Single substitutions in a minibinder against a PPOX class oxidoreductase

The target was a TIGR03618 family F420-dependent PPOX class oxidoreductase from a Chloroflexota bacterium: MSDMSTDEQRQFLESHRLAVLGVQREGKPPHLSPVYYVVDGNDLLVSVTKTRAKTKLIERAGRLSLCVLDEHFPFRYLRVEGPASLENDGAVELMMRVGDKMQGRPLPDSARPNIEERARNEQRIVLRIKPQSYYP

The starting binder was a 67-residue minibinder: SSERERLLAELRRAHARLVAIMAAYIYFEPDFDPDDEDDDPRSLSPETRAELRRILAEIHRLVERLS

Modelled complex:
């Protein structure tokens, strides 16, 4: 149960970028990593490398948490949990959107070739999270 | 309430430290896994990786208790 209203939750997610991604592991503490995300409709998107251990854990678990964090005082947080899935297409567009968000303005079209090369070399795919539960 | 305020203060400190690490070493599209040694385009020191793992675990635990 969240202290924020539905509108406040949406605004918080849209105005933030940093989260701790958590995925459960059998018999071990959860796998935890920091990520940047963007909002896509009602969903959250993260660019991940297809071959990493966390990506395989996510695929197996089919669910995860993102604990979205303020980067400034008062350091609020909003944890979301829900189903997660991997999509083989869309990584370049997602990486462009993250870049836009990180610099506060659209990346120039001239940035695209470098992002395409990175996506290919790092085998980037899209992680989609469908928030079902919010905490607080 | 006093317990909740203490946990929030601890969480804020861990938040601030994570943000400092991200700003110094990881920004723009981090797909960073501190447990994956192949994930090293940033060449983090073993000490920084250990600190990052501790901070992430601390944030997770504090958020669990606050939930």
């Amino acid at each position: 149960m969240s202290d924020m209203s539905t509108d406040e939750q949406r605004q918080f997610l849209e105005s933030h970028r940093l989260a701790v991604l958590g995925v459960q592991r059998e018999g071990k503490p959860p796998h935890l990593s920091p990520v940047y995300y963007v909002v896509d409709g009602n969903d959250l998107l993260v660019s991940v490398t297809k071959t990493r251990a966390k990506t395989k854990l996510i695929e197996r678990a089919g669910r995860l948490s993102l604990c979205v964090l303020d980067e400034h005082f008062p350091f609020r947080y909003l944890r979301v949990e829900g189903p997660a899935s991997l999509e083989n297409d869309g990584a370049v567009e997602l990486m462009m959107r993250v870049g836009d968000k990180m610099q506060g303005r659209p990346l120039p079209d001239s940035a695209r070739p470098n992002i395409e090369e990175r996506a290919r070399n790092e085998q980037r795919i899209v992680l989609r999270i469908k928030p079902q539960s919010y905490y607080p | 309430s006093s317990e909740r305020e203490r946990l929030l203060a601890e969480l804020r400190r861990a938040h601030a430290r994570l943000v400092a690490i991200m700003a110094a070493y990881i920004y723009f599209e981090p797909d960073f896994d501190p447990d994956d040694e192949d994930d090293d385009p940033r060449s983090l020191s073993p000490e920084t990786r250990a600190e990052l793992r501790r901070i992430l675990a601390e944030i997770h635990r504090l958020v669990e208790r606050l939930s």

The site centered on target strands carrying L18, V20, H31 to Y36, L69 and Y77, bordered by loop residues such as R52 and F75. The binder met it with two helices and the long loop between them. All structures and binding effects here were computed, not observed. Each mutant was compared with the parent sequence, meaning the best design up to that point, and only predicted improvements were carried forward.

A to L at position 16 left the binder, by prediction, about as potent as the parent sequence. Alanine on the first helix already rested against target F75, and leucine did the same, so the extra bulk found no new partner.

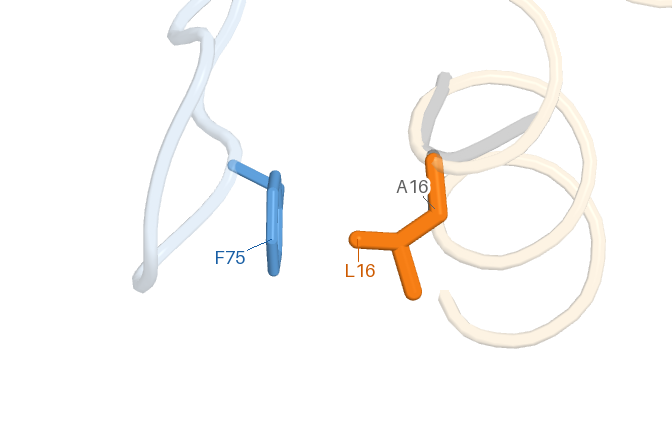
A to L at binder position 16 beside target F75, with the old side chain gray, the new one orange and target residues blue. Only one of the repeated predictions is pictured each time, with dashes for its possible hydrogen bonds; the text counts only contacts that most of the models share.

With I to T at position 26, binding was expected to stay level. Isoleucine, at the end of the first helix, only grazed target Y36, and threonine had no consistent contact. There was probably little to lose here.

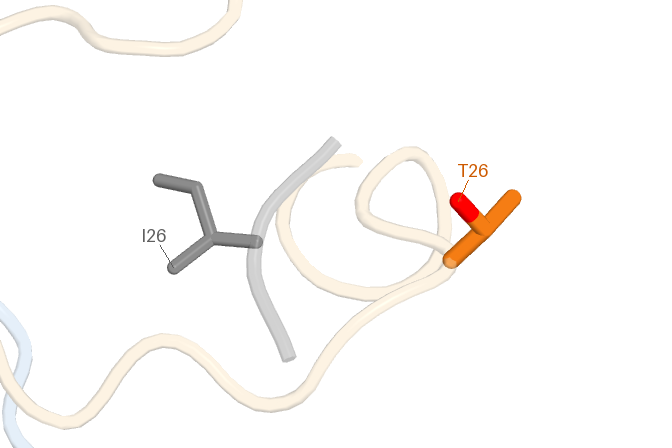
I to T at binder position 26, with the old binder overlaid on the new pose and no target residue close enough to draw.

Taken alone, E to R at position 29 was predicted to bind more tightly than the parent sequence. This loop residue gave up a salt bridge with target R118 and ended up near target R52 and R124, where like charges should repel. However, its neighbors rearranged. Binder D31 let go of target V48 and R52, while binder F32 gained a backbone-to-backbone hydrogen bond with target P34 and the backbone of binder D38 bonded to target R52. The gain plausibly came from this reseating of the loop. This mutant became the parent sequence.

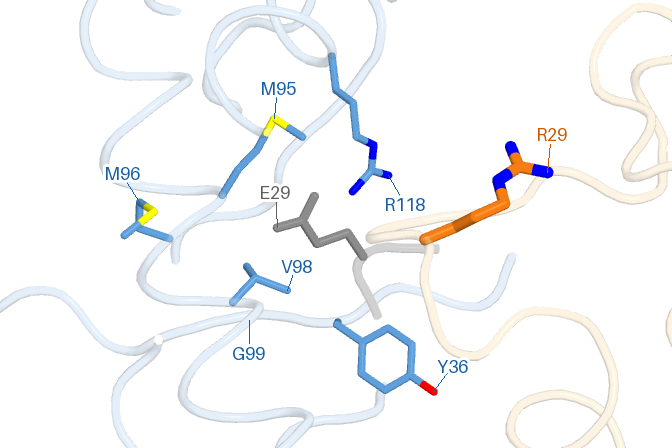
E to R at binder position 29, with target Y36, M95, M96, V98, G99 and R118.

For predicted binding, R to E at position 12 was very harmful. Arginine on the first helix had lain against target F75, and the mutant could not be placed on the target with confidence. A shorter, acidic side chain might suit an aromatic ring less well, but without a reliable structure that was only a guess.

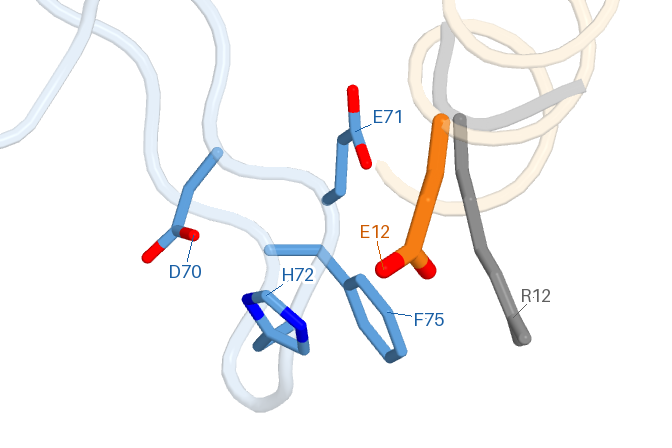
R to E at binder position 12, overlaid on the parent's pose, with target D70, E71, H72 and F75.

The modelled outcome of L to Y at position 11 was a loss. Leucine on the first helix fitted against target L69 and Y77. Tyrosine kept Y77 but traded L69 for F75, touching it and hydrogen bonding to its backbone. Binder R12 and H15 also gained hydrogen bonds, yet binder L18, I59 and L66 lost hydrophobic contacts. The larger ring may have nudged both helices out of their seats.

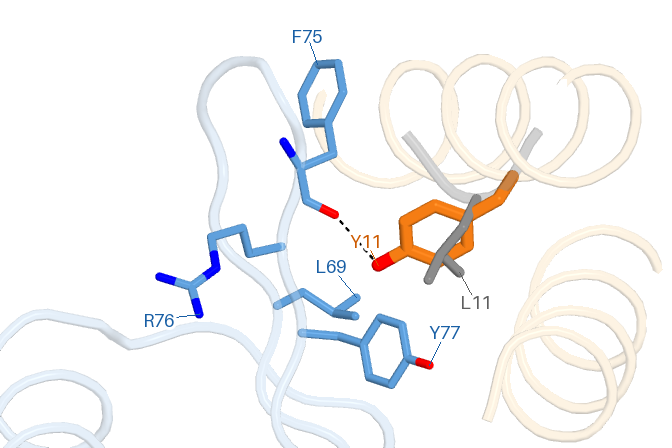
L to Y at binder position 11, with target L69, F75, R76 and Y77.

F to P at position 28 was worth a look, because it improved predicted binding. The backbone of this loop phenylalanine had hydrogen bonded to target R118, whereas proline only brushed M102 and R118. The contacts did not explain the gain, though proline may have stiffened the loop in a useful shape. The substitution joined R29 in the parent sequence.

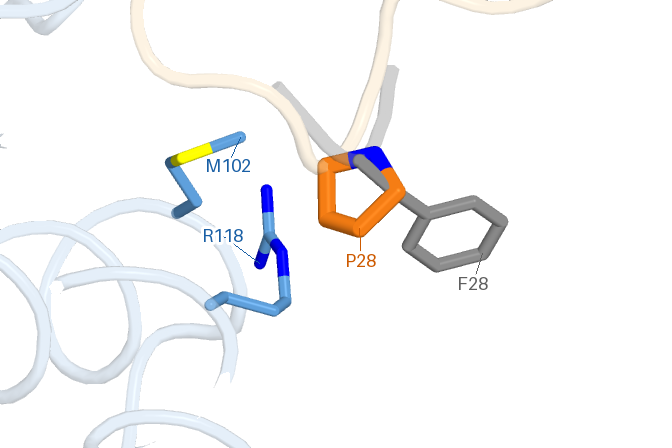
F to P at binder position 28, with target M102 and R118.

L to V at position 56 made the binder far less potent in the prediction. Leucine reached from the second helix to target V20, L32, S33 and P34, and valine no longer touched S33. Being shorter and branched near the backbone, valine probably filled this patch poorly and suited the helix less. New hydrogen bonds from binder P28 and D36 did not compensate.

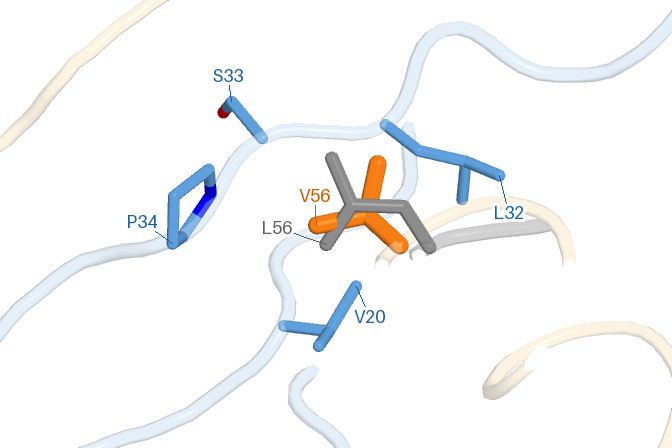
L to V at binder position 56, with target V20, L32, S33 and P34.

When R to E at position 12 was tried again, now with P28 present, binding was expected to stay level. Glutamate leaned on target F75 just as arginine had, so the positive charge was not essential here. The earlier large loss may have reflected a less settled parent, or uncertainty in the prediction.

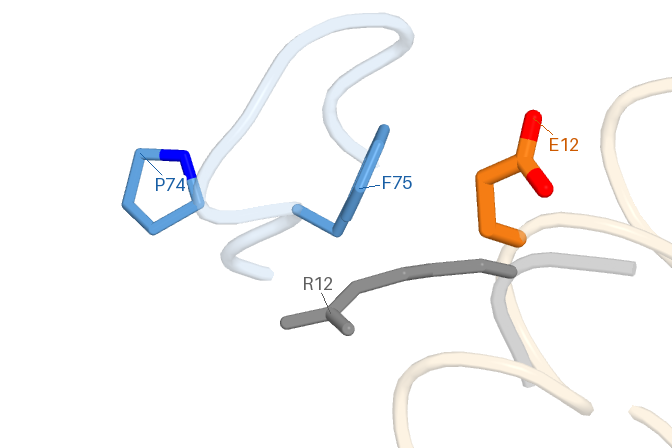
R to E at binder position 12, with target P74 and F75.

On its own, P to G at position 30 was predicted to bind less tightly than the parent sequence. Both residues made the same backbone hydrogen bond with target Y36, but only proline also nestled against target S47 and R124. Glycine removed that contact and probably made the loop floppier.

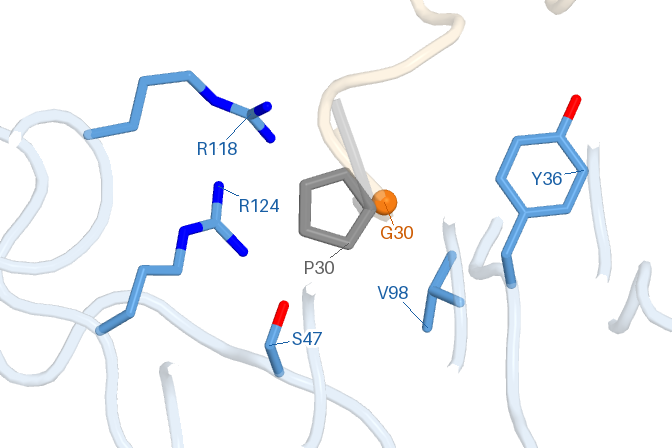
P to G at binder position 30, with target Y36, S47, V98, R118 and R124.

For modelled binding, F to L at position 32 was very damaging. Leucine kept the backbone hydrogen bond with target P34 and even added contact with it. Elsewhere, binder L8 and P28 gained contacts, but binder Y27 left target M102, and binder D38 and D39 loosened their hold on target R52. The aromatic ring may have been supporting the shape of the loop.

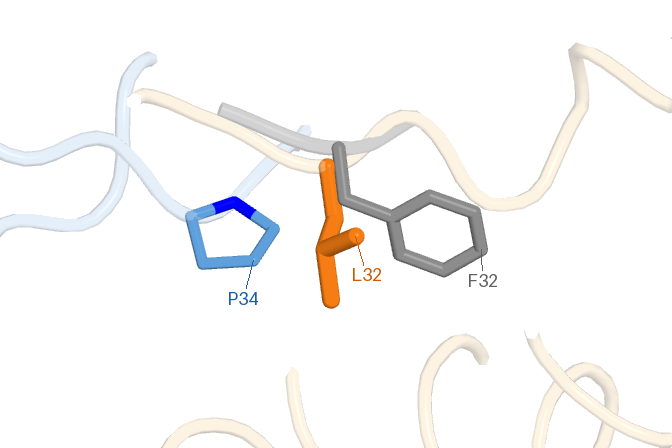
F to L at binder position 32, with target P34.

The predicted outcome of L to I at position 66 was essentially no change. Leucine, near the end of the second helix, sat against target Y77, while isoleucine hardly reached it. That edge contact seemed to matter little.

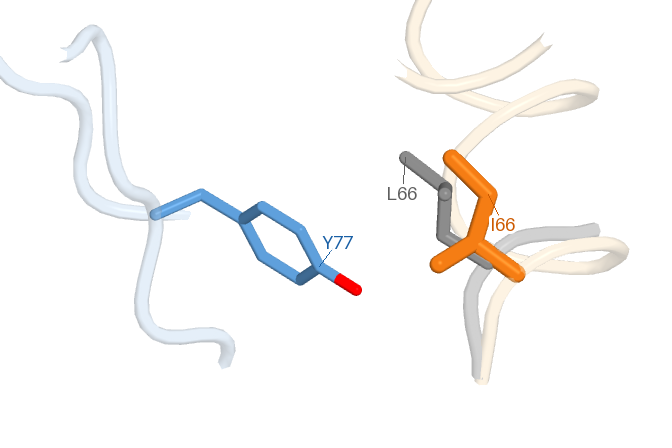
L to I at binder position 66, with target Y77.

Y to F at position 27 was worth a look, because it barely moved predicted binding. Either ring at the start of the loop lay against target M102, which suggested that the hydroxyl was dispensable.

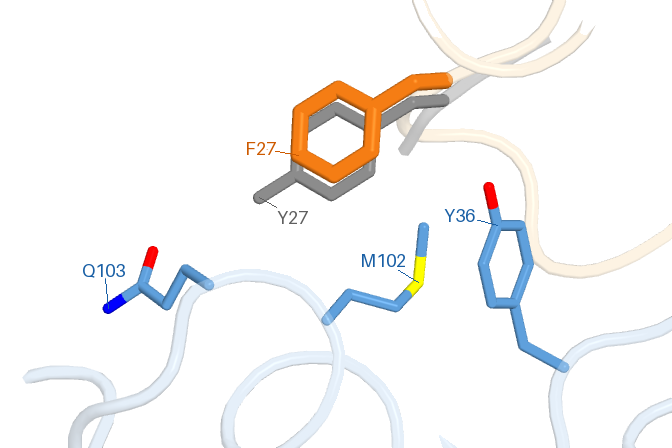
Y to F at binder position 27, with target Y36, M102 and Q103.

R to F at position 29 left predicted potency about equal to that of the parent sequence. Phenylalanine removed the like-charge pairing with target R52 and R124 and rested on R118 and E122, while binder D39 lost its salt bridge with target R52. Since an uncharged ring served as well, the earlier gain here may have owed more to removing glutamate than to adding arginine.

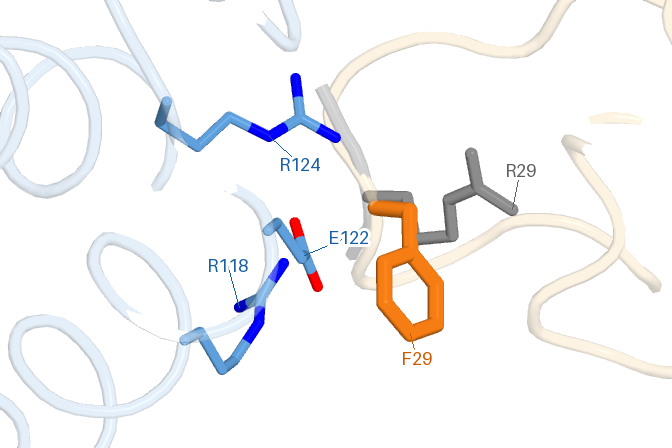
R to F at binder position 29, with target R118, E122 and R124.

With L to Y at position 18, binding was expected to fall sharply. The binder's leucine, on the first helix, had met the target's own L18, and the mutant gave no trustworthy bound arrangement. A long ring with a polar tip was probably too much for this hydrophobic spot.

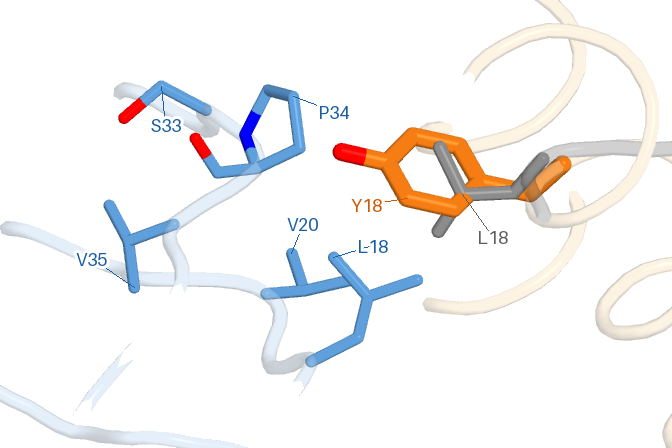
L to Y at binder position 18, overlaid on the parent's pose, with target L18, V20, S33, P34 and V35.

Taken alone, D to E at position 36 was predicted to bind much less tightly. Aspartate in the loop only skimmed target R52 and A53, while glutamate pressed against both and hydrogen bonded to the A53 backbone. Meanwhile, binder D38 lost its hydrogen bond to target R52, and binder D39 lost both its packing and its salt bridge there. The longer side chain apparently displaced more valuable interactions than it made.

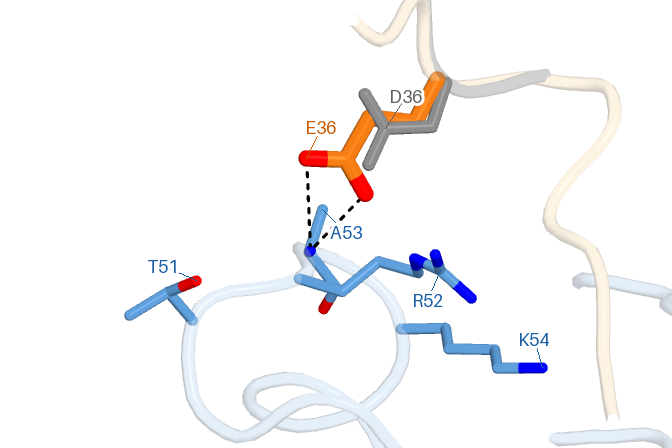
D to E at binder position 36, with target T51, R52, A53 and K54.

For computed binding, L to H at position 66 was inconsequential. Histidine kept leucine's contact with target Y77 and added a hydrogen bond to it. At the rim, where water can supply such bonds, that probably bought little.

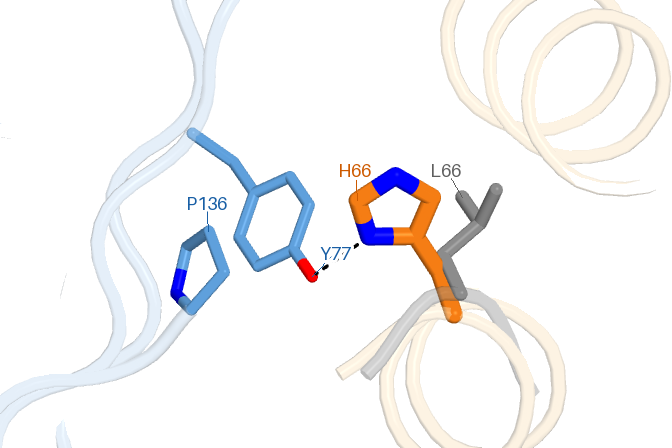
L to H at binder position 66, with target Y77 and P136.

The predicted outcome of L to R at position 18 was a large loss. As with tyrosine, no credible pose emerged to replace the leucine contact with target L18. Arginine would likely have forced a long, charged side chain into a nonpolar space.

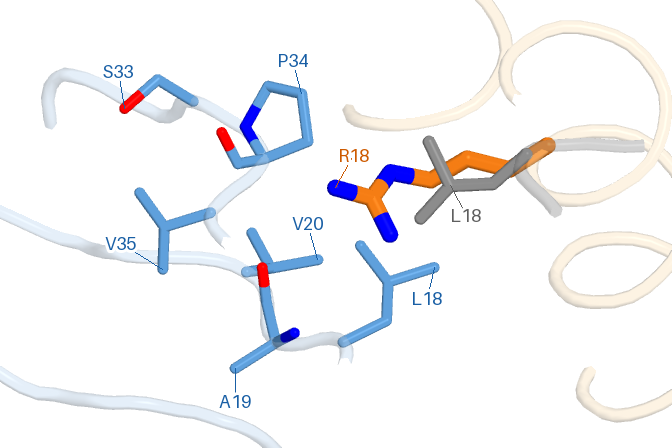
L to R at binder position 18, overlaid on the parent's pose, with target L18, A19, V20, S33, P34 and V35.

L to I at position 18 was worth a look, because it left predicted binding about where it was. Isoleucine gave up target L18 and only lightly touched V20, P34 and L69. Together with the tyrosine and arginine mutants, this suggested that modest size and nonpolar character mattered more than the exact contact.

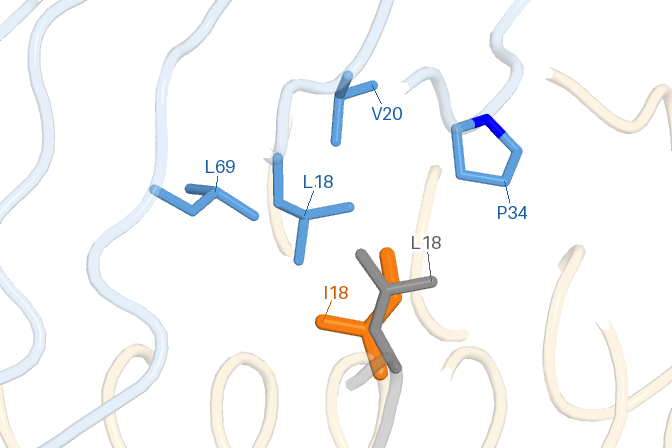
L to I at binder position 18, with target L18, V20, P34 and L69.

P to F at position 34 made the binder far less potent in the model. The loop proline had sat on target S33. Phenylalanine moved onto target P34, and its backbone hydrogen bonded to target K54. Although binder D38 gained a salt bridge with target R52, binder P30 came off target S47 and R124, and binder D31 came off V35. Swapping a rigid proline for a bulky ring probably reshaped the loop.

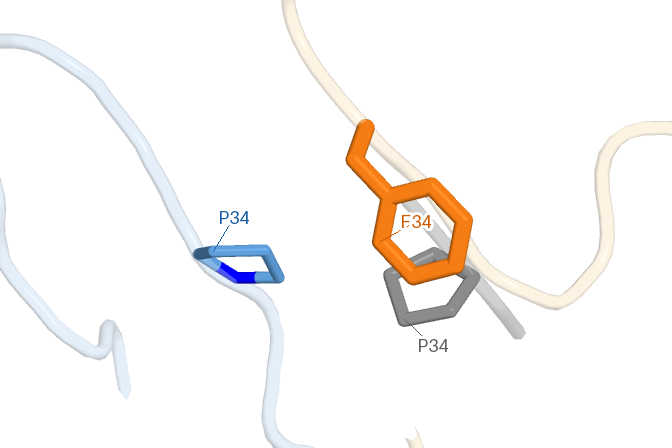
P to F at binder position 34, with the old binder overlaid on the new pose and target P34 drawn.

The best design combined F to P at position 28 with E to R at position 29. It was predicted to bind far better than the starting binder, with a confidently modelled interface. Its sequence was: SSERERLLAELRRAHARLVAIMAAYIYPRPDFDPDDEDDDPRSLSPETRAELRRILAEIHRLVERLS

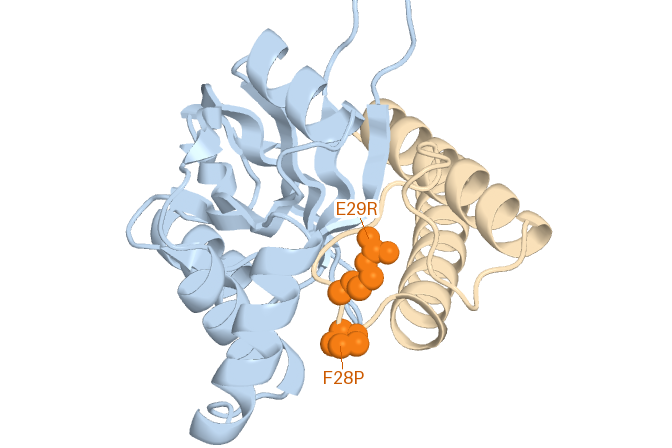
The whole final complex, with the target pale blue, the binder pale orange and the side chains that differ from the start as orange spheres.

For this target, the predictions favored aliphatic side chains of the right size on the helices: leucine at binder position 11 against target L69, leucine or isoleucine at 18, and leucine at 56 over target V20 and L32 to P34. Binder H15, M22, I59, H60 and V63 also contributed contacts but were never varied. Positions 16, 26 and 66 tolerated what was tried, position 27 accepted either aromatic ring, and glutamate at 12 was tolerated only with P28 present.

In the binder's loop, the predictions favored proline at 28, 30 and 34, phenylalanine at 32, aspartate at 36, and arginine or phenylalanine at 29. That loop made backbone hydrogen bonds to target P34 and Y36, and presented D31 to target K54 and R124, and D38 and D39 to target R52. The predictions argued against tyrosine at 11, large or charged residues at 18, valine at 56, and loop substitutions that added a local contact while pulling their neighbors off the target.